Fitting a nanobody to a bacterial DUF4258 protein

How does a binder grip a surface that mixes oily and charged chemistry? This site on a bacterial DUF4258 domain-containing protein offers tyrosine rings and aliphatic side chains among lysines and arginines. Covering the former can pay, but burying the latter without a partner is costly.

Target sequence: MNIEFSRHALRRIKLYGISESDVKKIIAKSKKLNKGYNEIIEPVPNFKYPIKVVLTREDDYLTIITAYPLKRGLK

Starting nanobody: QVQLQESGGGLVQPGGSLRLSCAASGRISSIFADSWFRQAPGKEREFVAVANWEIGMTFYADSVQGRFTVSRDDAKNTVYLQMNSLKPEDTAVYYCAIELLDDDGVLYQYWGQGTQVTVSS

Folding the sequences together gives this model.
């Protein structure tokens, strides 16, 4: 799998203190990635909230669109 | 706090159309994304569509591409899923979800309770 980060994704992960390595580990834990749009939500050590990674897949190429911490809403 | 309420589901014949609505109430801050998911009996919930406002892009699952369209009415805080050329495999409970950016820069995800869509002769 070849992983490329969009410029937006690089800015977003920097904002939240998420490393490229963190994102790659989240992807490696995913069981299956669909062709096209994907969302992966995983807890990561040292982060208060799970990290959501948004990416697109074409063949063996993944483009990271964005990543951010995501808290489920309270009712 | 935010509450989401889906509506517009029902029984429709194959080839028909429905428009689902997802009305948001409560404190609606910066909307990051509006999403639709569905879950058929005995299956895992699956992605249908997302309008991601941060990147200005809308994505659809391959199975609905060209038949379903997401739109939004900001004045009503309501997002729509227009479903055309409906097929029996579109039968599912449809859920909307919204992601909001709060004052602290944290993204919060809220879900509706779902609306049933049944496509049958």
């Amino acid at each position: 799998m070849n992983i490329e980060f969009s410029r937006h994704a690089l800015r977003r992960i920097k904002l939240y203190g998420i490393s490229e390595s963190d994102v790659k580990k989240i992807i490696a834990k995913s069981k299956k990635l669909n062709k096209g749009y994907n969302e992966i939500i995983e807890p990561v050590p040292n982060f208060k909230y799970p990290i959501k990674v948004v990416l697109t897949r074409e063949d063996d190429y993944l483009t990271i669109i964005t990543a951010y911490p995501l808290k489920r809403g309270l009712k | 706090q935010v509450q989401l309420q889906e509506s517009g589901g029902g029984l429709v014949q194959p080839g028909g159309s429905l428009r689902l609505s997802c009305a948001a109430s409560g404190r609606i801050s910066s909307i990051f994304a509006d999403s639709w998911f569905r879950q058929a009996p005995g299956k895992e919930r699956e992605f249908v569509a997302v309008a991601n406002w941060e990147i200005g892009m809308t994505f659809y699952a391959d199975s609905v591409q060209g038949r379903f369209t997401v739109s939004r009415d900001d004045a009503k805080n309501t997002v729509y899923l227009q479903m055309n050329s409906l097929k029996p495999e579109d039968t599912a409970v449809y859920y909307c979800a919204i992601e909001l950016l709060d004052d602290d820069g944290v993204l919060y995800q809220y879900w509706g309770q779902g609306t049933q869509v049944t496509v049958s002769s």

Numbering runs sequentially along each chain rather than by an antibody scheme. Every structure and binding change here comes from a computer's assessment of predicted interfaces, with nothing measured. Each swap alters the nanobody, and each trial is compared with the baseline, the best design so far.

1. Problem: In the binder's CDR3 loop, Val106 rests against target Tyr49. What happens on changing valine 106 to proline? Solution: Predicted binding is far weaker, and no reliable pose emerges. Proline restricts the backbone, which may distort this stretch of the loop.

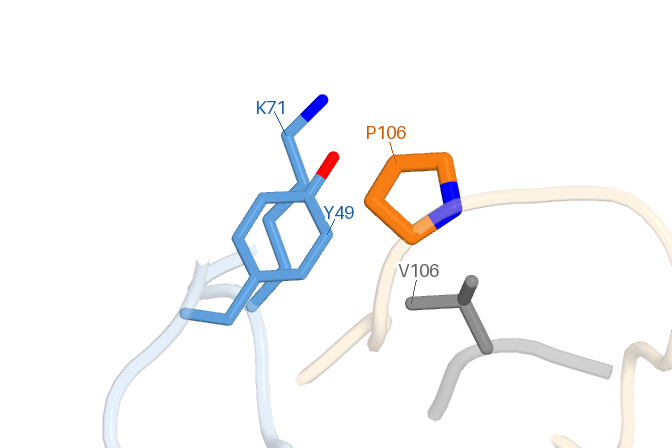
Valine 106 to proline, overlaid on the baseline pose near Tyr49 and Lys71, with the old side chain gray, the new orange and target residues blue. In every panel, a dashed line is a polar contact in that particular model; the text goes by what most predictions agree on, which may be fewer bonds.

2. Problem: Binder Glu99 forms a salt bridge with target Lys52, hydrogen-bonds to Tyr68 and touches Leu70. Binder Leu107 packs against target Tyr68 and pairs backbones with Lys71. What about glutamate 99 to aspartate with leucine 107 to aspartate? Solution: The pair gives far weaker predicted binding and no dependable pose. Putting charge where leucine covered a ring is a plausible cause, though the swaps are not separated.

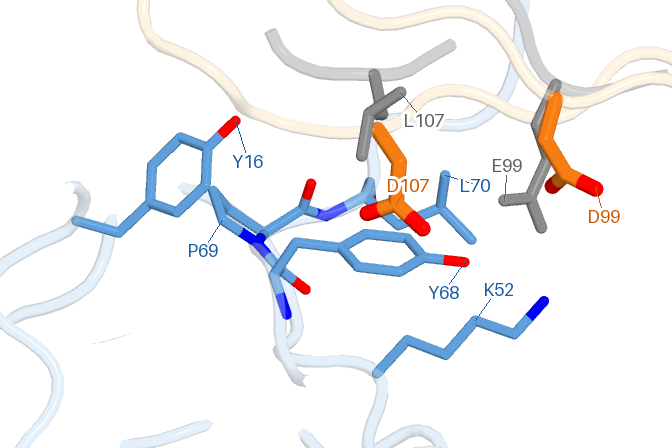
Aspartates 99 and 107, overlaid on the baseline pose near target Lys52 and Tyr68.

3. Problem: In CDR2, binder Phe59 lies against target Tyr37, while the backbone of CDR3's Gly105 hydrogen-bonds to target Tyr16. How do phenylalanine 59 to leucine and glycine 105 to asparagine fare? Solution: Predicted binding is much weaker, with the placement uncertain. Lost aromatic contact or a less flexible loop could be responsible.

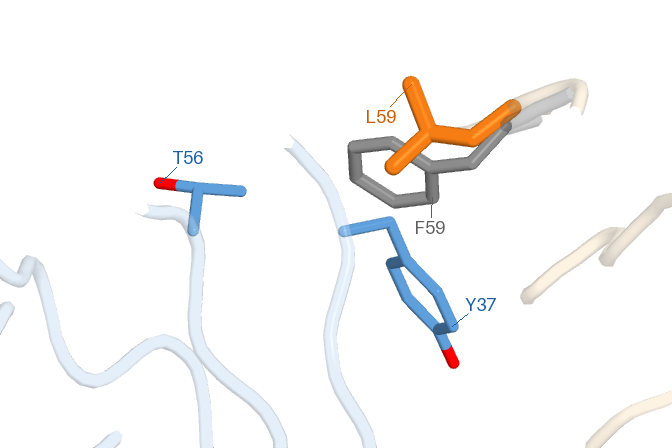
Phenylalanine 59 to leucine, overlaid on the baseline pose near target Tyr37 and Thr56.

4. Problem: Binder Phe32, in CDR1, and Leu107 both touch target Tyr68. What follows from phenylalanine 32 to tyrosine plus leucine 107 to glutamate? Solution: Far weaker binding is predicted, without a trustworthy pose. An acid at 107 again accompanies a loss, suggesting that this spot needs a nonpolar side chain.

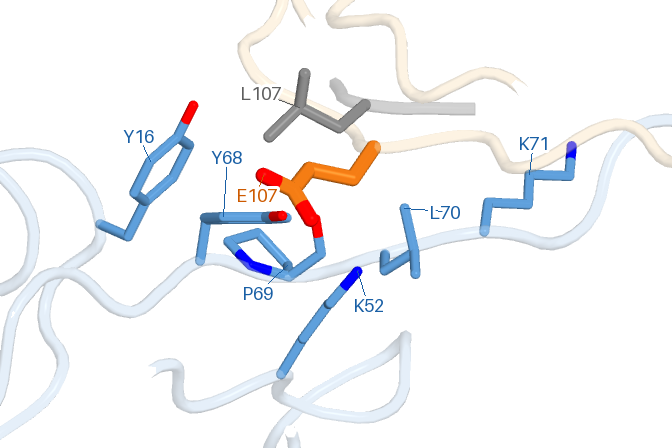
Leucine 107 to glutamate, overlaid on the baseline pose near target Tyr68 and Leu70.

5. Problem: Binder Glu99 pairs with target Lys52, and binder Val106 meets target Tyr49. What do glutamate 99 to arginine and valine 106 to tyrosine do? Solution: Predicted binding weakens, and the pose is unreliable. Arginine would face a like charge, although tyrosine's bulk may also matter.

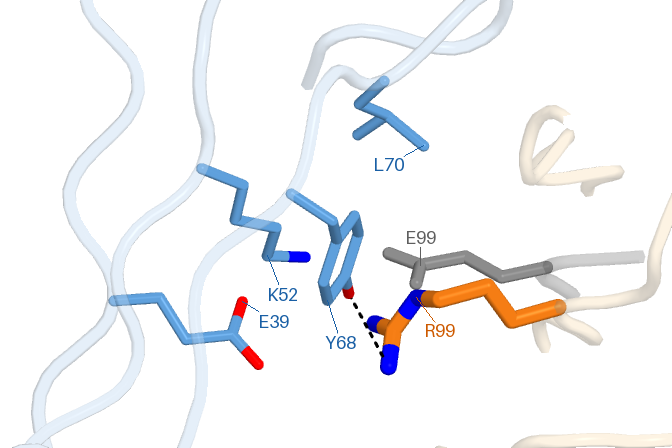
Glutamate 99 to arginine, with target Glu39, Lys52, Tyr68 and Leu70.

6. Problem: Binder Glu99 and Leu107 share target Tyr68. What of glutamate 99 to alanine with leucine 107 to phenylalanine? Solution: The result is far weaker predicted binding and no settled pose. Alanine cannot make the salt bridge, and phenylalanine may crowd the site.

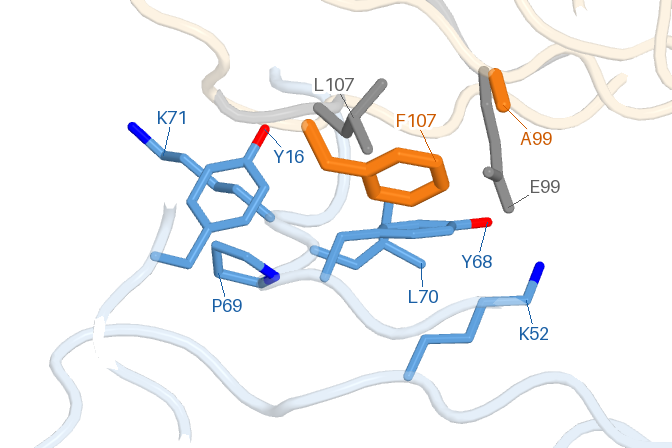
Alanine 99 and phenylalanine 107, overlaid on the baseline pose near target Lys52 and Tyr68.

7. Problem: Binder Gly105 and Leu107 make backbone hydrogen bonds to target Tyr16 and Lys71, respectively. How about glycine 105 to arginine and leucine 107 to glycine? Solution: Predicted binding becomes far weaker, leaving no credible pose. Glycine presumably gives up the packing on target Tyr68, while arginine adds positive charge near a basic surface.

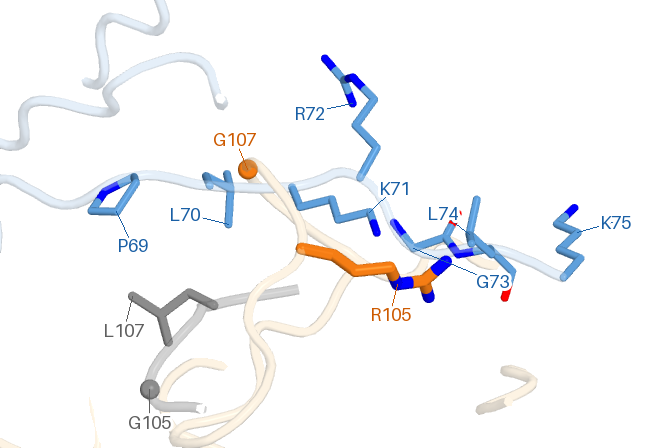
Arginine 105 and glycine 107, overlaid on the baseline pose near target Pro69 through Lys75.

8. Problem: Binder Leu107 covers target Tyr68 and pairs backbones with Lys71. What does leucine 107 to isoleucine do alone? Solution: Predicted binding is stronger. Isoleucine keeps both contacts and adds target Leu70, while binder Phe32 gains contact with target Arg12. Branching nearer the backbone may suit this strand-like pairing. Ile107 joins the baseline.

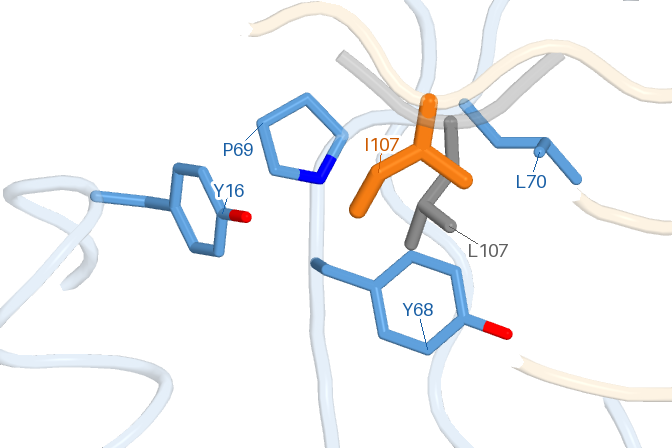
Leucine 107 to isoleucine, with target Tyr16, Tyr68, Pro69 and Leu70.

9. Problem: Binder Asn52, in CDR2, only grazes target Thr66, and CDR3's Leu101 has no lasting contact. What comes of asparagine 52 to phenylalanine with leucine 101 to glutamate? Solution: Far stronger binding is predicted. Phe52 packs against target Tyr37 and Val54, and Glu101 forms a salt bridge with target Arg12. Covering that hydrophobic patch and pairing that charge could each help. Both swaps carry forward.

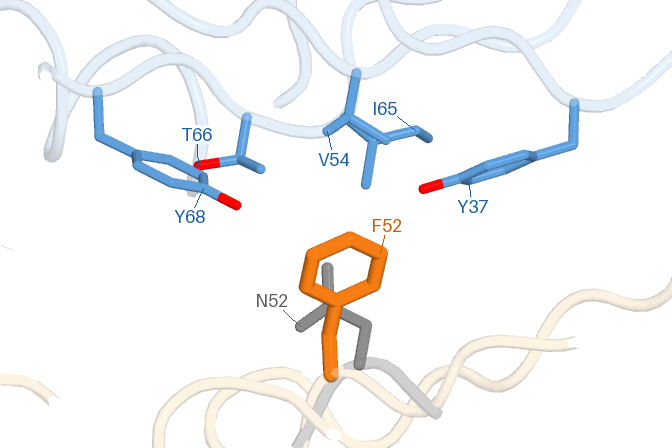
Asparagine 52 to phenylalanine, with target Tyr37, Val54 and Thr66.

10. Problem: Binder Glu99 still engages target Lys52, Tyr68 and Leu70. What is the effect of glutamate 99 to histidine? Solution: Predicted binding is far weaker. The pose shifts, His99 hydrogen-bonds to target Tyr37 instead, and binder Phe32 leaves target Arg12 and Tyr68. The acid appears to hold the wider interface in register.

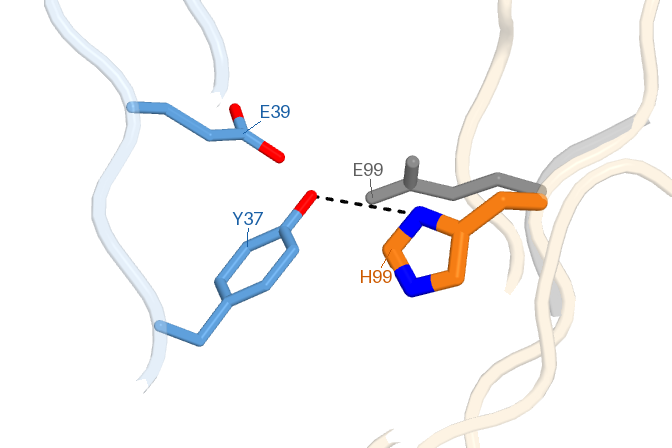
Glutamate 99 to histidine, with the old binder overlaid on the new pose near target Tyr37 and Glu39.

11. Problem: Binder Glu101 pairs with target Arg12. What if we change glutamate 101 to leucine, restoring the original? Solution: Predicted binding is about the same, though leucine merely brushes target Tyr16. The salt bridge seems dispensable, pointing to binder Phe52 as the main source of trial 9's gain. The baseline keeps Glu101.

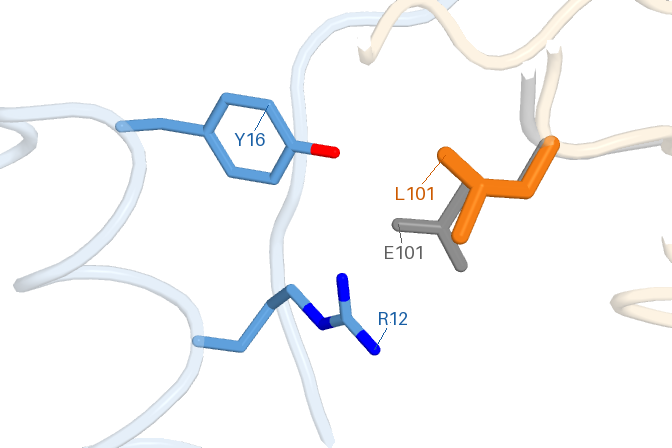
Glutamate 101 to leucine, with target Arg12 and Tyr16.

12. Problem: Binder Phe32 touches target Arg12 and Tyr68, and binder Glu99 pairs with target Lys52. What about phenylalanine 32 to leucine with glutamate 99 to aspartate? Solution: Predicted binding hardly changes, and the baseline stays. Both replacements keep their predecessors' contacts. Charge seems more important than length at 99, which casts suspicion on binder Asp107 in trial 2, although that baseline differed.

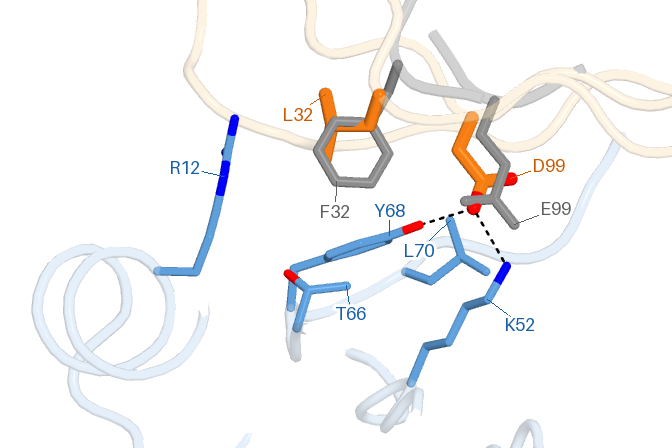
Leucine 32 and aspartate 99, with target Arg12, Lys52 and Tyr68.

13. Problem: Binder Phe52 covers target Tyr37 and Val54, while CDR3's Gln109 touches target Leu70 and pairs backbones with Lys71. How do phenylalanine 52 to tryptophan and glutamine 109 to glutamate fare? Solution: Weaker binding is predicted. Trp52 hydrogen-bonds to target Tyr37 and packs against Val54, Thr66 and Tyr68; Glu109 adds a salt bridge to target Arg72. These new contacts do not explain the loss.

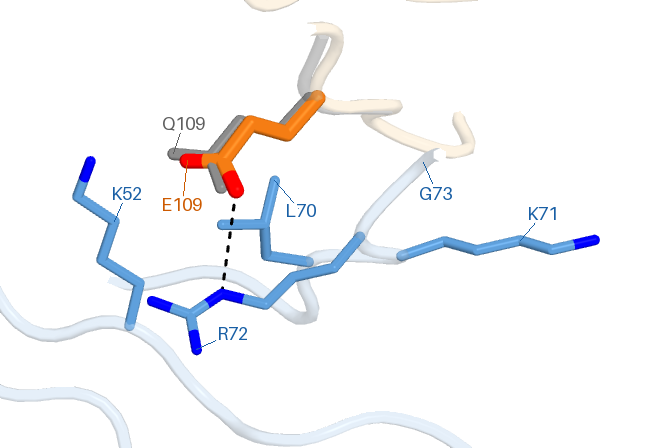
Glutamine 109 to glutamate, with target Leu70, Lys71 and Arg72.

14. Problem: Binder Ile55, in CDR2, leans on target His8, and binder Gln109 on target Leu70. What follows from isoleucine 55 to asparagine plus glutamine 109 to arginine? Solution: Predicted binding comes out weaker. Asn55 scarcely reaches the target, and Arg109 pairs with target Glu39 but sits near Lys52. Lost packing, repulsion or both may outweigh the new salt bridge.

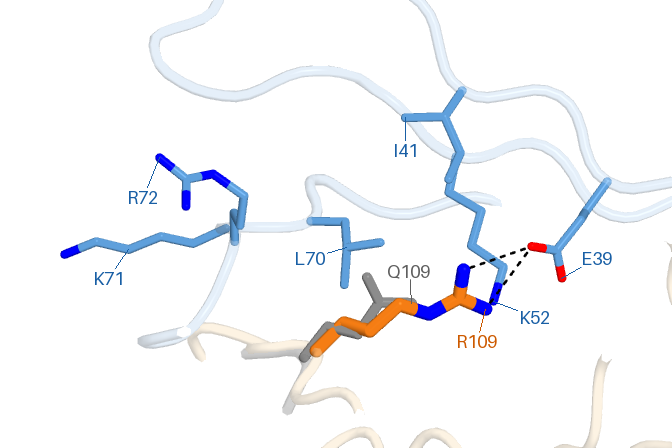
Glutamine 109 to arginine, with target Glu39, Lys52 and Leu70.

15. Problem: Binder Phe32 contacts target Arg12 and Tyr68, and CDR2's Val50 contacts target Tyr37. What do phenylalanine 32 to glycine and valine 50 to threonine do? Solution: They weaken predicted binding. Thr50 still meets target Tyr37, but Gly32 loses nearly all contact, and binder Glu101 parts from target Arg12. The gap at 32 is the likelier cause, though neither swap is tested alone.

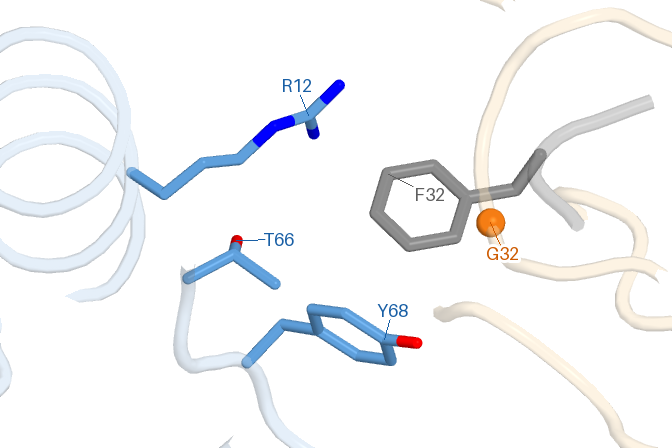
Phenylalanine 32 to glycine, with target Arg12, Thr66 and Tyr68.

16. Problem: At the end of CDR3, binder Tyr110 rests on target Leu74. What happens with tyrosine 110 to valine? Solution: Predicted binding is weaker. Valine makes no lasting contact, and binder Gln109 loses target Leu70. The larger ring probably supplies reach and supports the neighboring loop.

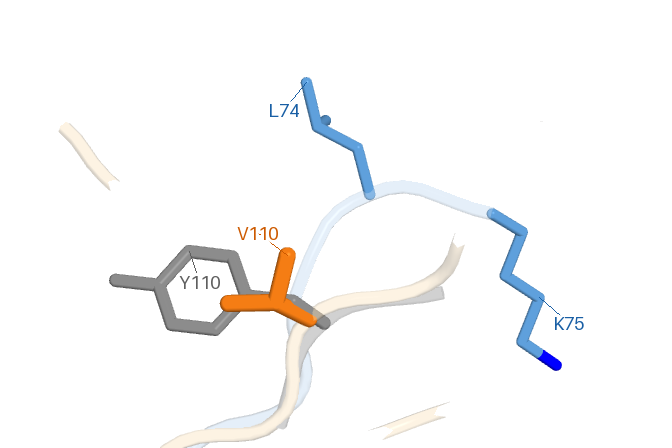
Tyrosine 110 to valine, with target Leu74 and Lys75.

17. Problem: Binder Phe32 and CDR2's Glu54 both meet target Arg12, the latter through a salt bridge while also touching His8. What about phenylalanine 32 to tryptophan with glutamate 54 to glutamine? Solution: Predicted binding stays roughly level, so neither is kept. Trp32 adds contact with target His8 and a hydrogen bond to Tyr68, while Gln54 disengages. The effects could cancel, or both could be small.

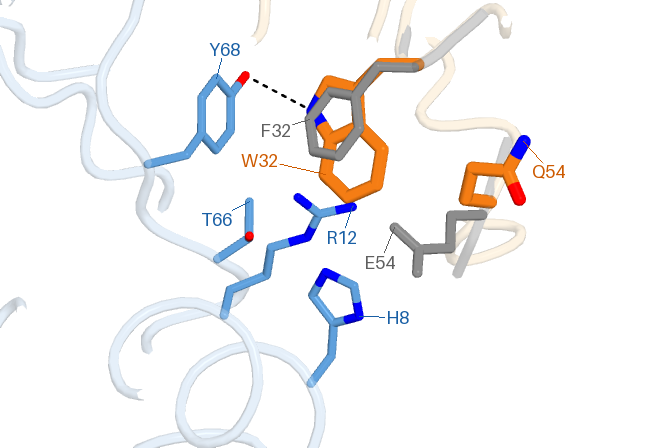
Tryptophan 32 and glutamine 54, with target His8, Arg12 and Tyr68.

18. Problem: Binder Glu54 engages target His8 and Arg12. What does glutamate 54 to isoleucine do by itself? Solution: There is little change in predicted binding, and the baseline stands. Isoleucine makes no steady contact, while binder Ile55 gains target Thr66. This salt bridge also seems expendable, perhaps because binder Glu101 remains available to the arginine.

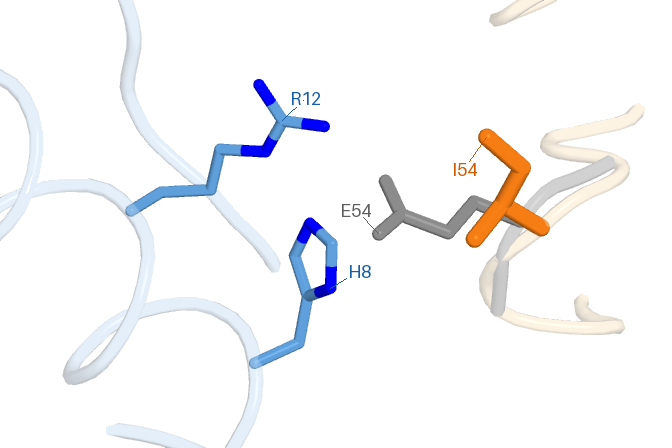
Glutamate 54 to isoleucine, with target His8 and Arg12.

19. Problem: Binder Phe32 lies against target Arg12 and Tyr68, while binder Val106 now only skims target Tyr49. What comes of phenylalanine 32 to tyrosine with valine 106 to glutamine? Solution: Predicted binding is stronger, and both are kept. Tyr32 retains the packing and hydrogen-bonds to target His8 and Thr66. Gln106 packs against target Tyr49 and hydrogen-bonds to Pro69's backbone. Each plausibly helps by adding polar bonds to packing, but the credit cannot be divided.

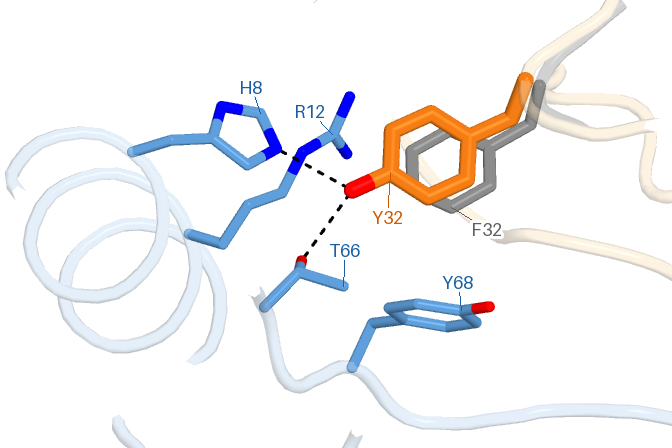
Phenylalanine 32 to tyrosine, with target His8, Arg12, Thr66 and Tyr68.

The best design carries Tyr32, Phe52, Glu101, Gln106 and Ile107. Its modelled interface is confident, and its predicted binding is far stronger than the starting nanobody's.

Final sequence: QVQLQESGGGLVQPGGSLRLSCAASGRISSIYADSWFRQAPGKEREFVAVAFWEIGMTFYADSVQGRFTVSRDDAKNTVYLQMNSLKPEDTAVYYCAIELEDDDGQIYQYWGQGTQVTVSS

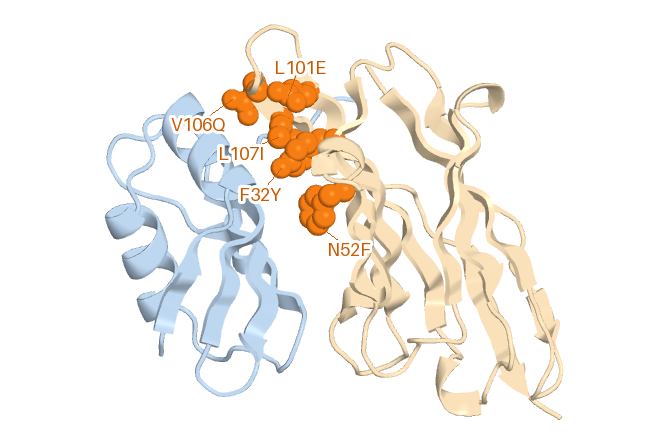
The final complex, with the target pale blue, the binder pale orange and the changed side chains as orange spheres.

What, then, does this target want? The predictions favor hydrophobic cover for target Tyr37 and Val54, with phenylalanine at binder position 52 and binder Phe47, Val50 and Phe59 also meeting that tyrosine. They favor an acid at binder position 99, facing target Lys52 and Tyr68, and isoleucine at 107, where CDR3 pairs backbones with target Lys71. Binder Tyr110 supplies the reach to target Leu74. Position 32 appears to need bulk, and tyrosine there together with glutamine at 106 combines packing with hydrogen bonds. Either salt bridge to target Arg12, from binder position 54 or 101, can be spared individually.

The predictions argue against proline at 106, removing the acid at 99 and shrinking 110 to valine. On the less certain evidence of paired swaps, they also disfavor acids or glycine at 107, glycine at 32, replacing Gly105 and adding charge at 109.